The binder covers a mostly helical patch on a DUF6514 family protein from Gemmiger, where two helices and their connecting loop present acidic side chains alongside nonpolar ones.

Target sequence: MKIVFLYRCIPYRISLPDAGVCLTYGLAALQRTDAGWQTLQLVPDVSVNRALVEELAIRCTVNQLEPCHMEDVIEDALAF

Starting design, a 91-residue minibinder: MDYRRLVRRFRRRFVALYERLERGEDNDFVRDVYRRRFRRLLERARAAGNPPLASILGFAYRSLDFFPGLDRERRLAVLERLIERFERALQ

All structures and outcomes here are computed predictions, untested by experiment. Each round edits the parent sequence, meaning the best binder design so far.

## Round 1: positions 9 and 29

Problem: What follows from lysine in place of Arg9 (helix 1) and tryptophan in place of Phe29 (helix 2)?

Solution: The calculation favors the pair, and both are kept. Trp29 retains phenylalanine's contacts with target Arg59, Asn63 and Val73, and its larger ring also reaches Leu56 and Cys60. Lys9 forms a salt bridge with target Glu71, where arginine had no steady partner. Either edit could explain the gain.

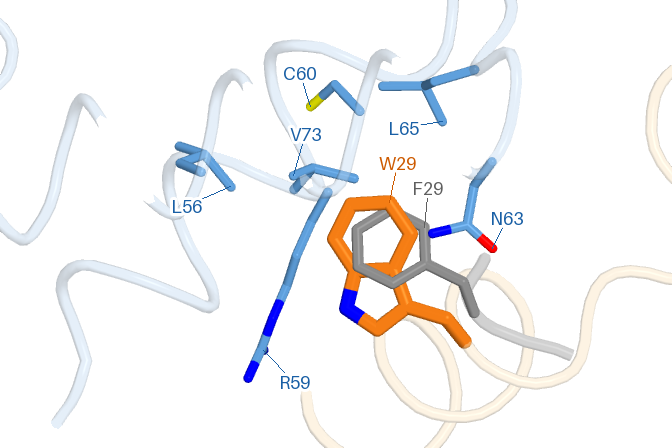
Tryptophan (orange) in place of Phe29 (gray), with target residues in blue, including Leu56, Arg59, Cys60 and Val73. Only one of the repeated predictions is pictured each time, with dashes for its possible hydrogen bonds; the text follows the consensus of the predictions, so the two can differ.

## Round 2: positions 37 and 40

Problem: How does helix 2 fare with alanine in place of Arg37 and glutamate in place of Arg40?

Solution: These edits are predicted to impair binding severely and are dropped. The arginines formed salt bridges across target Glu71, Asp72, Glu75 and Asp76. The variant cannot be placed reliably, but losing positive charge and adding an acid probably suits this acidic stretch poorly.

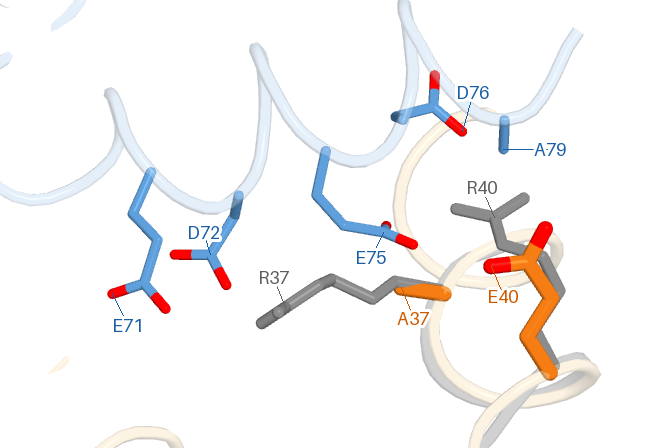
Alanine in place of Arg37 and glutamate in place of Arg40, overlaid on the parent's pose beside target Glu71, Asp72, Glu75 and Asp76.

## Round 3: position 84

Problem: What does aspartate in place of Glu84 do in helix 4?

Solution: Predicted binding is essentially unchanged, and the parent sequence stays. Neither acid makes steady contact with the target, although binder Arg40 loses its salt bridge to target Glu75.

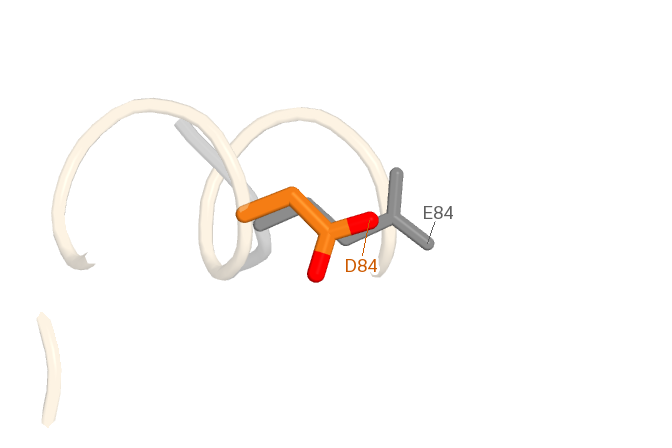
Aspartate in place of Glu84, with no target residue close enough to draw.

## Round 4: position 16

Problem: How does valine in place of Ala16, in helix 1, compare?

Solution: It is predicted to improve binding and is carried forward. Alanine only grazed target Glu66, Cys68 and His69, whereas valine sits against them. Its branched side chain probably fills space that a methyl group leaves open.

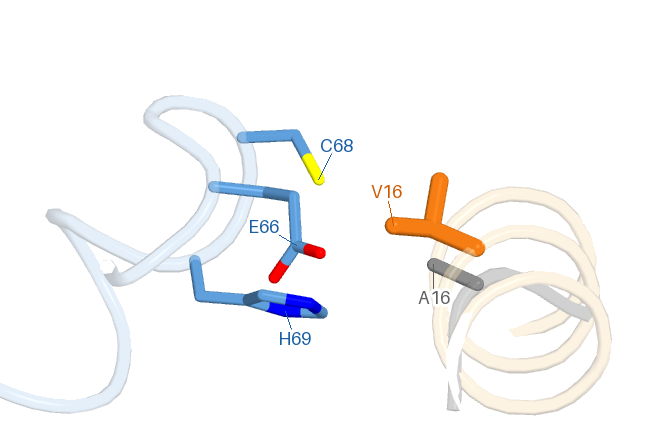
Valine in place of Ala16, beside target Glu66, Cys68 and His69.

## Round 5: positions 20 and 29

Problem: What happens with leucine in place of Arg20 (helix 1) and aspartate in place of Trp29 (helix 2)?

Solution: By the model, this variant is far less likely to bind, so it is set aside. Arg20 hydrogen-bonded to the target backbone at Asn63 and Gln64 and paired with Glu66, which leucine's side chain cannot do. Aspartate puts a charge where tryptophan covered a partly nonpolar surface. Both may matter, though no dependable complex emerges to show it.

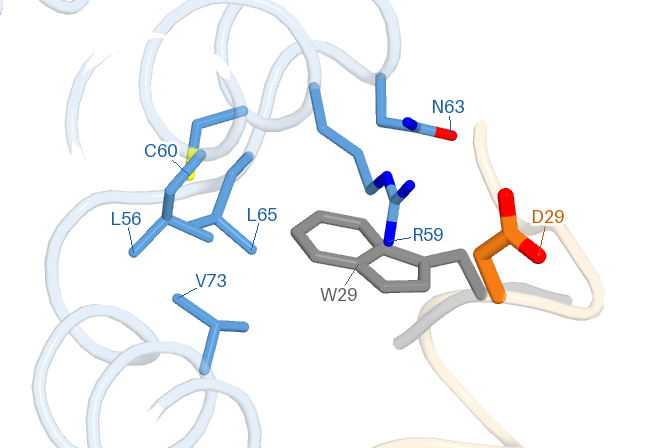
Aspartate in place of Trp29, overlaid on the parent's pose near target Leu56, Cys60 and Val73.

## Round 6: positions 12 and 34

Problem: What about alanine in place of Arg12 (helix 1) with glutamate in place of Tyr34 (helix 2)?

Solution: The pair is strongly disfavored by the calculation and is discarded. Arg12 had no stable target contact, while Tyr34 lay against target His69 and Asp72 and hydrogen-bonded to both. The variant's placement is uncertain, but exchanging that ring for an acid beside Asp72 is the likelier cause.

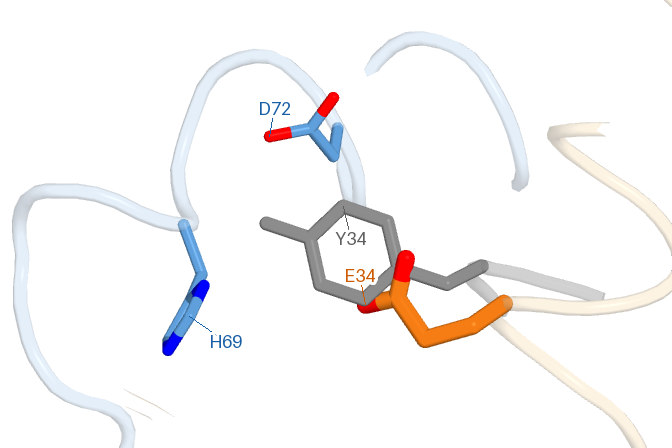
Glutamate in place of Tyr34, overlaid on the parent's pose beside target His69 and Asp72.

## Round 7: positions 17 and 20

Problem: What is the effect of tyrosine in place of Leu17 and valine in place of Arg20, both in helix 1?

Solution: Binding is predicted to be greatly impaired, and the parent sequence stands. Tyr17 meets target His69 as leucine did. Val20 touches target Glu66 but lacks arginine's salt bridge and hydrogen bonds to the backbone, a plausible source of the decline. Binder Lys9, Arg13 and Val16 also lose contacts.

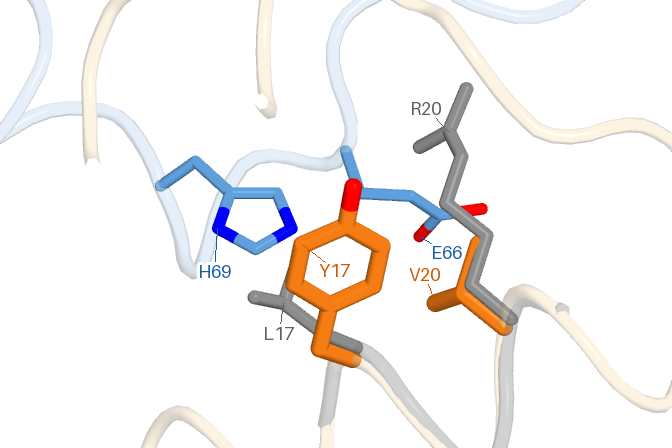
Valine in place of Arg20 and tyrosine in place of Leu17 near target Glu66 and His69, with the old binder laid onto the new pose.

## Round 8: positions 16 and 29

Problem: What comes of restoring alanine in place of Val16 and phenylalanine in place of Trp29?

Solution: The calculation disfavors this reversal, which is not kept. Ala16 only brushes the target residues that valine rested against, and Phe29 falls short of target Leu56. The smaller side chains appear to fit less snugly.

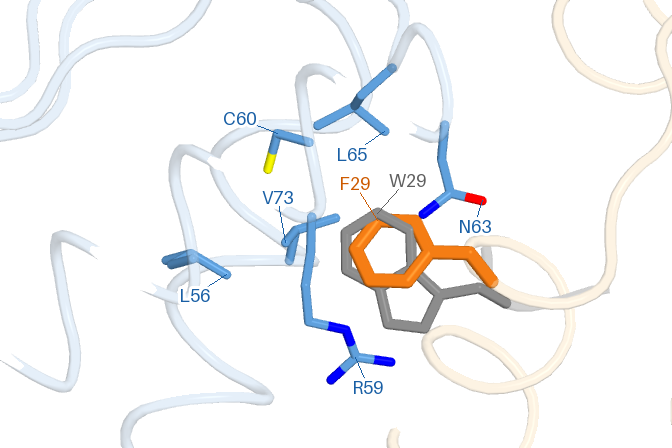
Phenylalanine in place of Trp29, with target Leu56, Arg59, Cys60 and Val73.

## Round 9: positions 9 and 34

Problem: How does the design respond to asparagine in place of both Lys9 and Tyr34?

Solution: It is much less likely to bind, by the model, and neither edit stays. Asn9 loses the salt bridge to target Glu71. Asn34 scarcely reaches target His69 and Asp72, suggesting that a short polar group cannot stand in for tyrosine's ring and hydroxyl.

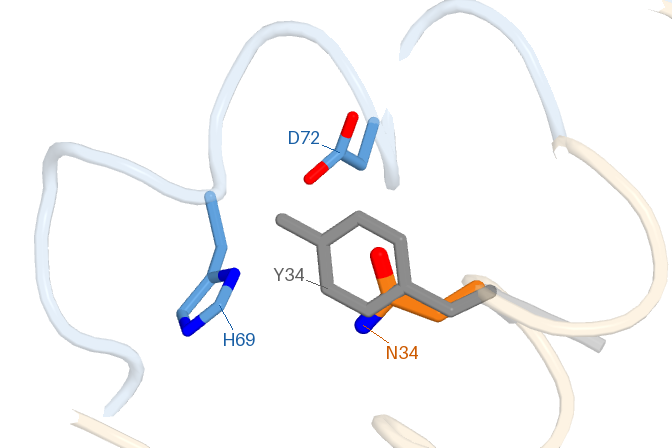
Asparagine in place of Tyr34, beside target His69 and Asp72.

## Round 10: positions 13 and 37

Problem: What happens with histidine in place of Arg13 (helix 1) and lysine in place of Arg37 (helix 2)?

Solution: By the model, the design is more likely to bind, and it becomes the parent sequence. His13 nestles against target Cys68 and His69, giving up arginine's hydrogen bond to the Cys68 backbone and its salt bridges to Glu71 and Asp72. Lys37 keeps bridges to target Asp72 and Glu75 but not Glu71, and binder Lys9 switches from Glu71 to Asp72. With polar contacts lost overall, the gain has no clear explanation.

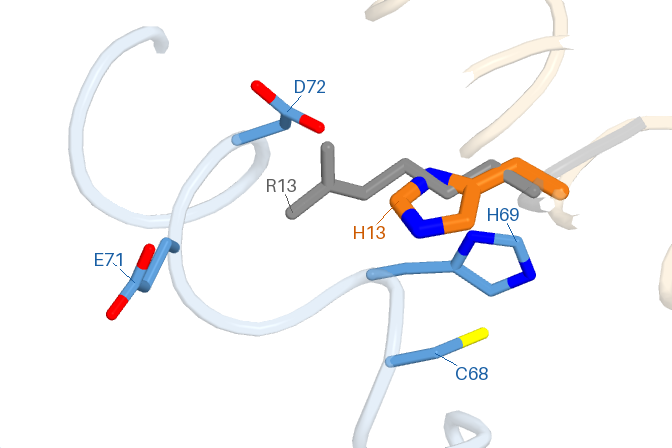
Histidine in place of Arg13, near target Cys68, His69, Glu71 and Asp72.

## Round 11: position 77

Problem: How does valine in place of Ala77, in helix 4, fare?

Solution: The calculation shows no real preference, so alanine remains. Neither side chain steadily engages the target.

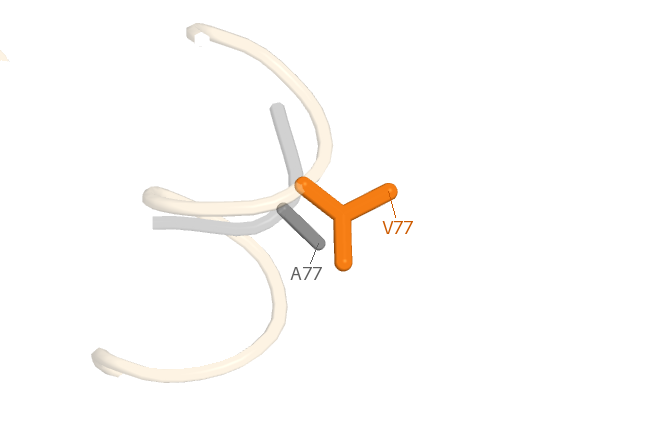
Valine in place of Ala77, with no target residue near enough to show.

## Round 12: positions 20 and 29

Problem: What results from leucine in place of Arg20 together with glutamate in place of Trp29?

Solution: The calculation heavily disfavors the pair, which is dropped. No trustworthy arrangement of the complex is found. Glutamate is longer than aspartate but presumably still a poor match for target Leu56, Cys60 and Val73, and leucine again removes arginine's polar bonds.

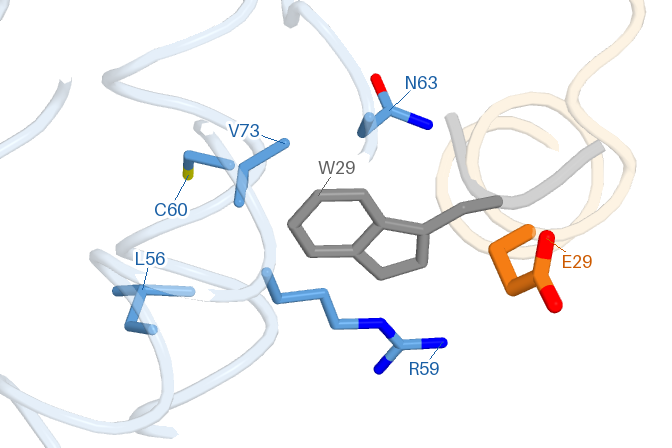
Glutamate in place of Trp29, overlaid on the parent's pose near target Leu56, Cys60 and Val73.

## Round 13: position 25

Problem: What does glycine in place of Glu25 do in the loop between helices 1 and 2?

Solution: It is predicted to impair binding sharply, so glutamate stays. Neither residue holds a steady target contact, leaving the result unexplained by the interface. Glycine may loosen the loop that positions the binding helices.

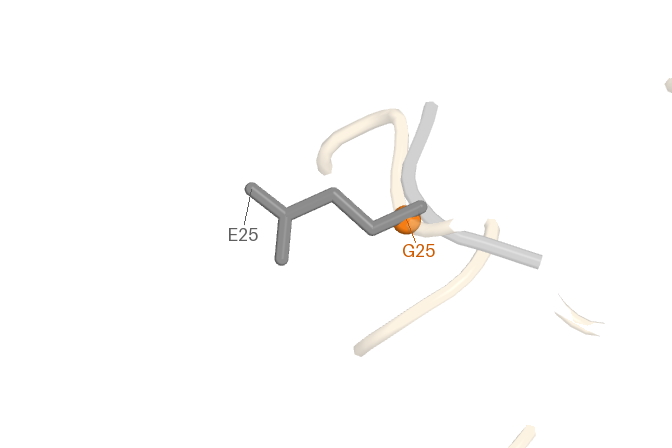
Glycine in place of Glu25, with the old binder laid onto the new pose and no target residue close enough to draw.

## Round 14: positions 13 and 30

Problem: What about tryptophan in place of His13 (helix 1) and threonine in place of Val30 (helix 2)?

Solution: Binding becomes far less likely, by the model, and the parent sequence is retained. Trp13 keeps contact with target His69 but loses Cys68. Thr30 gives up valine's contact with His69 and only skims target Leu65. Binder Val16 and Leu17 also lose His69, suggesting that added bulk or polarity disturbs the fit around it.

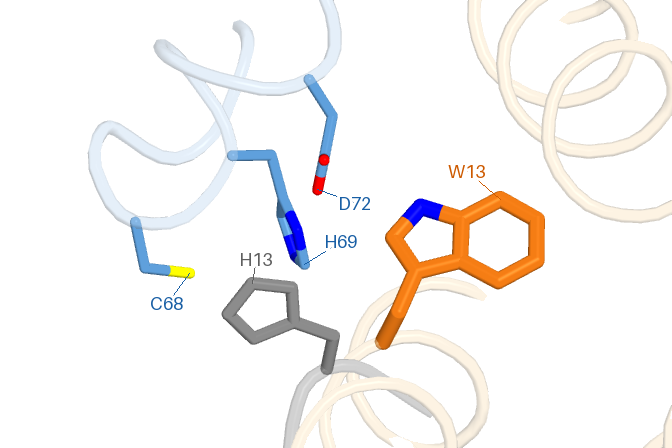
Tryptophan in place of His13, beside target Cys68, His69 and Asp72.

## Round 15: positions 27 and 37

Problem: What follows from aspartate in place of Asn27 (loop) and arginine in place of Lys37 (helix 2)?

Solution: The pair is strongly disfavored by the calculation and is not adopted. Asn27 hydrogen-bonded to target Asn63, and Lys37 paired with target Asp72 and Glu75; the variant has no reliable placement. Since earlier parents carried Arg37, suspicion falls on Asp27, which trades a hydrogen-bond donor for a negative charge.

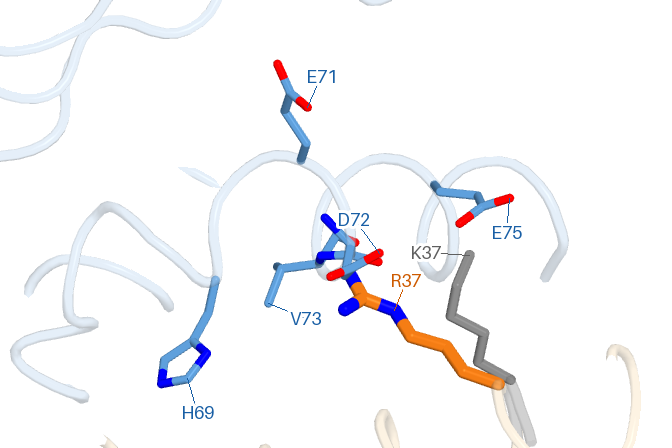
Arginine in place of Lys37, overlaid on the parent's pose near target Glu71, Asp72 and Glu75.

## Round 16: positions 16 and 29

Problem: With binder His13 and Lys37 present, how do alanine in place of Val16 and phenylalanine in place of Trp29 compare?

Solution: They are predicted to impair binding greatly and are discarded. Ala16 retains only a glancing contact with target His69, Phe29 misses target Leu56, and binder Asn27 loses its hydrogen bond to target Asn63. The contacts do not clearly explain why the cost exceeds that of round 8.

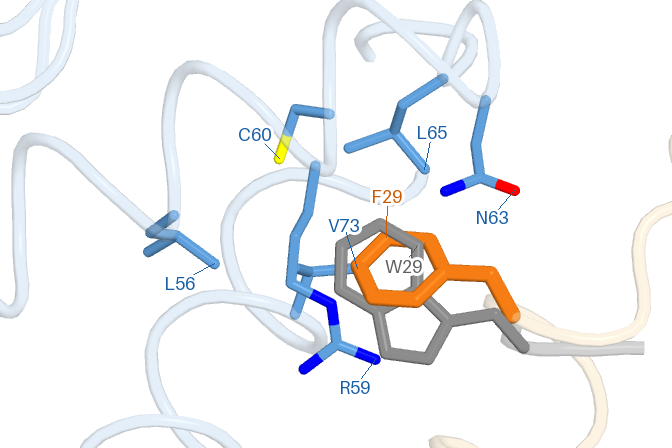
Phenylalanine in place of Trp29, near target Leu56, Arg59, Asn63 and Val73.

## What this target wants

The best design comes from round 10 and is strongly favored over the start by the calculation. It carries Lys9, His13, Val16, Trp29 and Lys37.

Final sequence: MDYRRLVRKFRRHFVVLYERLERGEDNDWVRDVYRRKFRRLLERARAAGNPPLASILGFAYRSLDFFPGLDRERRLAVLERLIERFERALQ

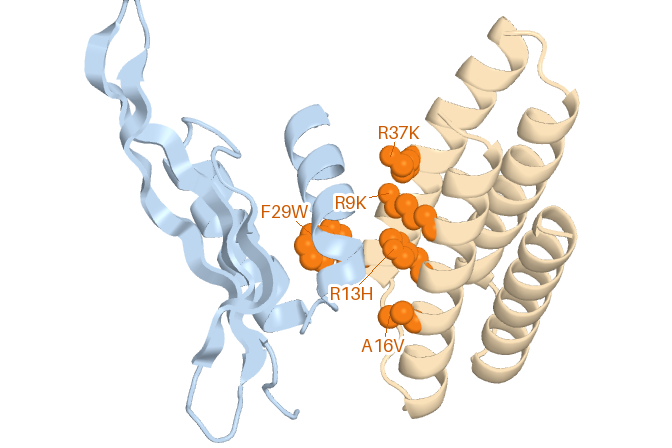
The whole final complex, with the target pale blue, the binder pale orange and side chains that differ from the start as orange spheres.

The predictions favor a close fit around target His69, supplied by binder His13, Val16, Leu17, Val30 and Tyr34. They also favor a large aromatic at binder position 29, spanning target Leu56, Cys60 and Val73. Only Val16 shows its benefit alone, as the other retained edits arrive in pairs.

Around this core, the favored design meets target acids with positive side chains: binder Lys9 and Lys37 at Asp72, Arg20 and Arg23 at Glu66, and Arg36 at Asp76. Binder Arg20 and Asn27 add hydrogen bonds around target Asn63.

The predictions disfavor variants with acids at binder positions 27, 29, 34 or 40, aliphatic residues at 20, a short side chain at 34, or tryptophan at 13 with threonine at 30, although all of this evidence comes from paired edits. Glycine at loop position 25 is disfavored on its own, while the conservative edits tried in helix 4 make little predicted difference.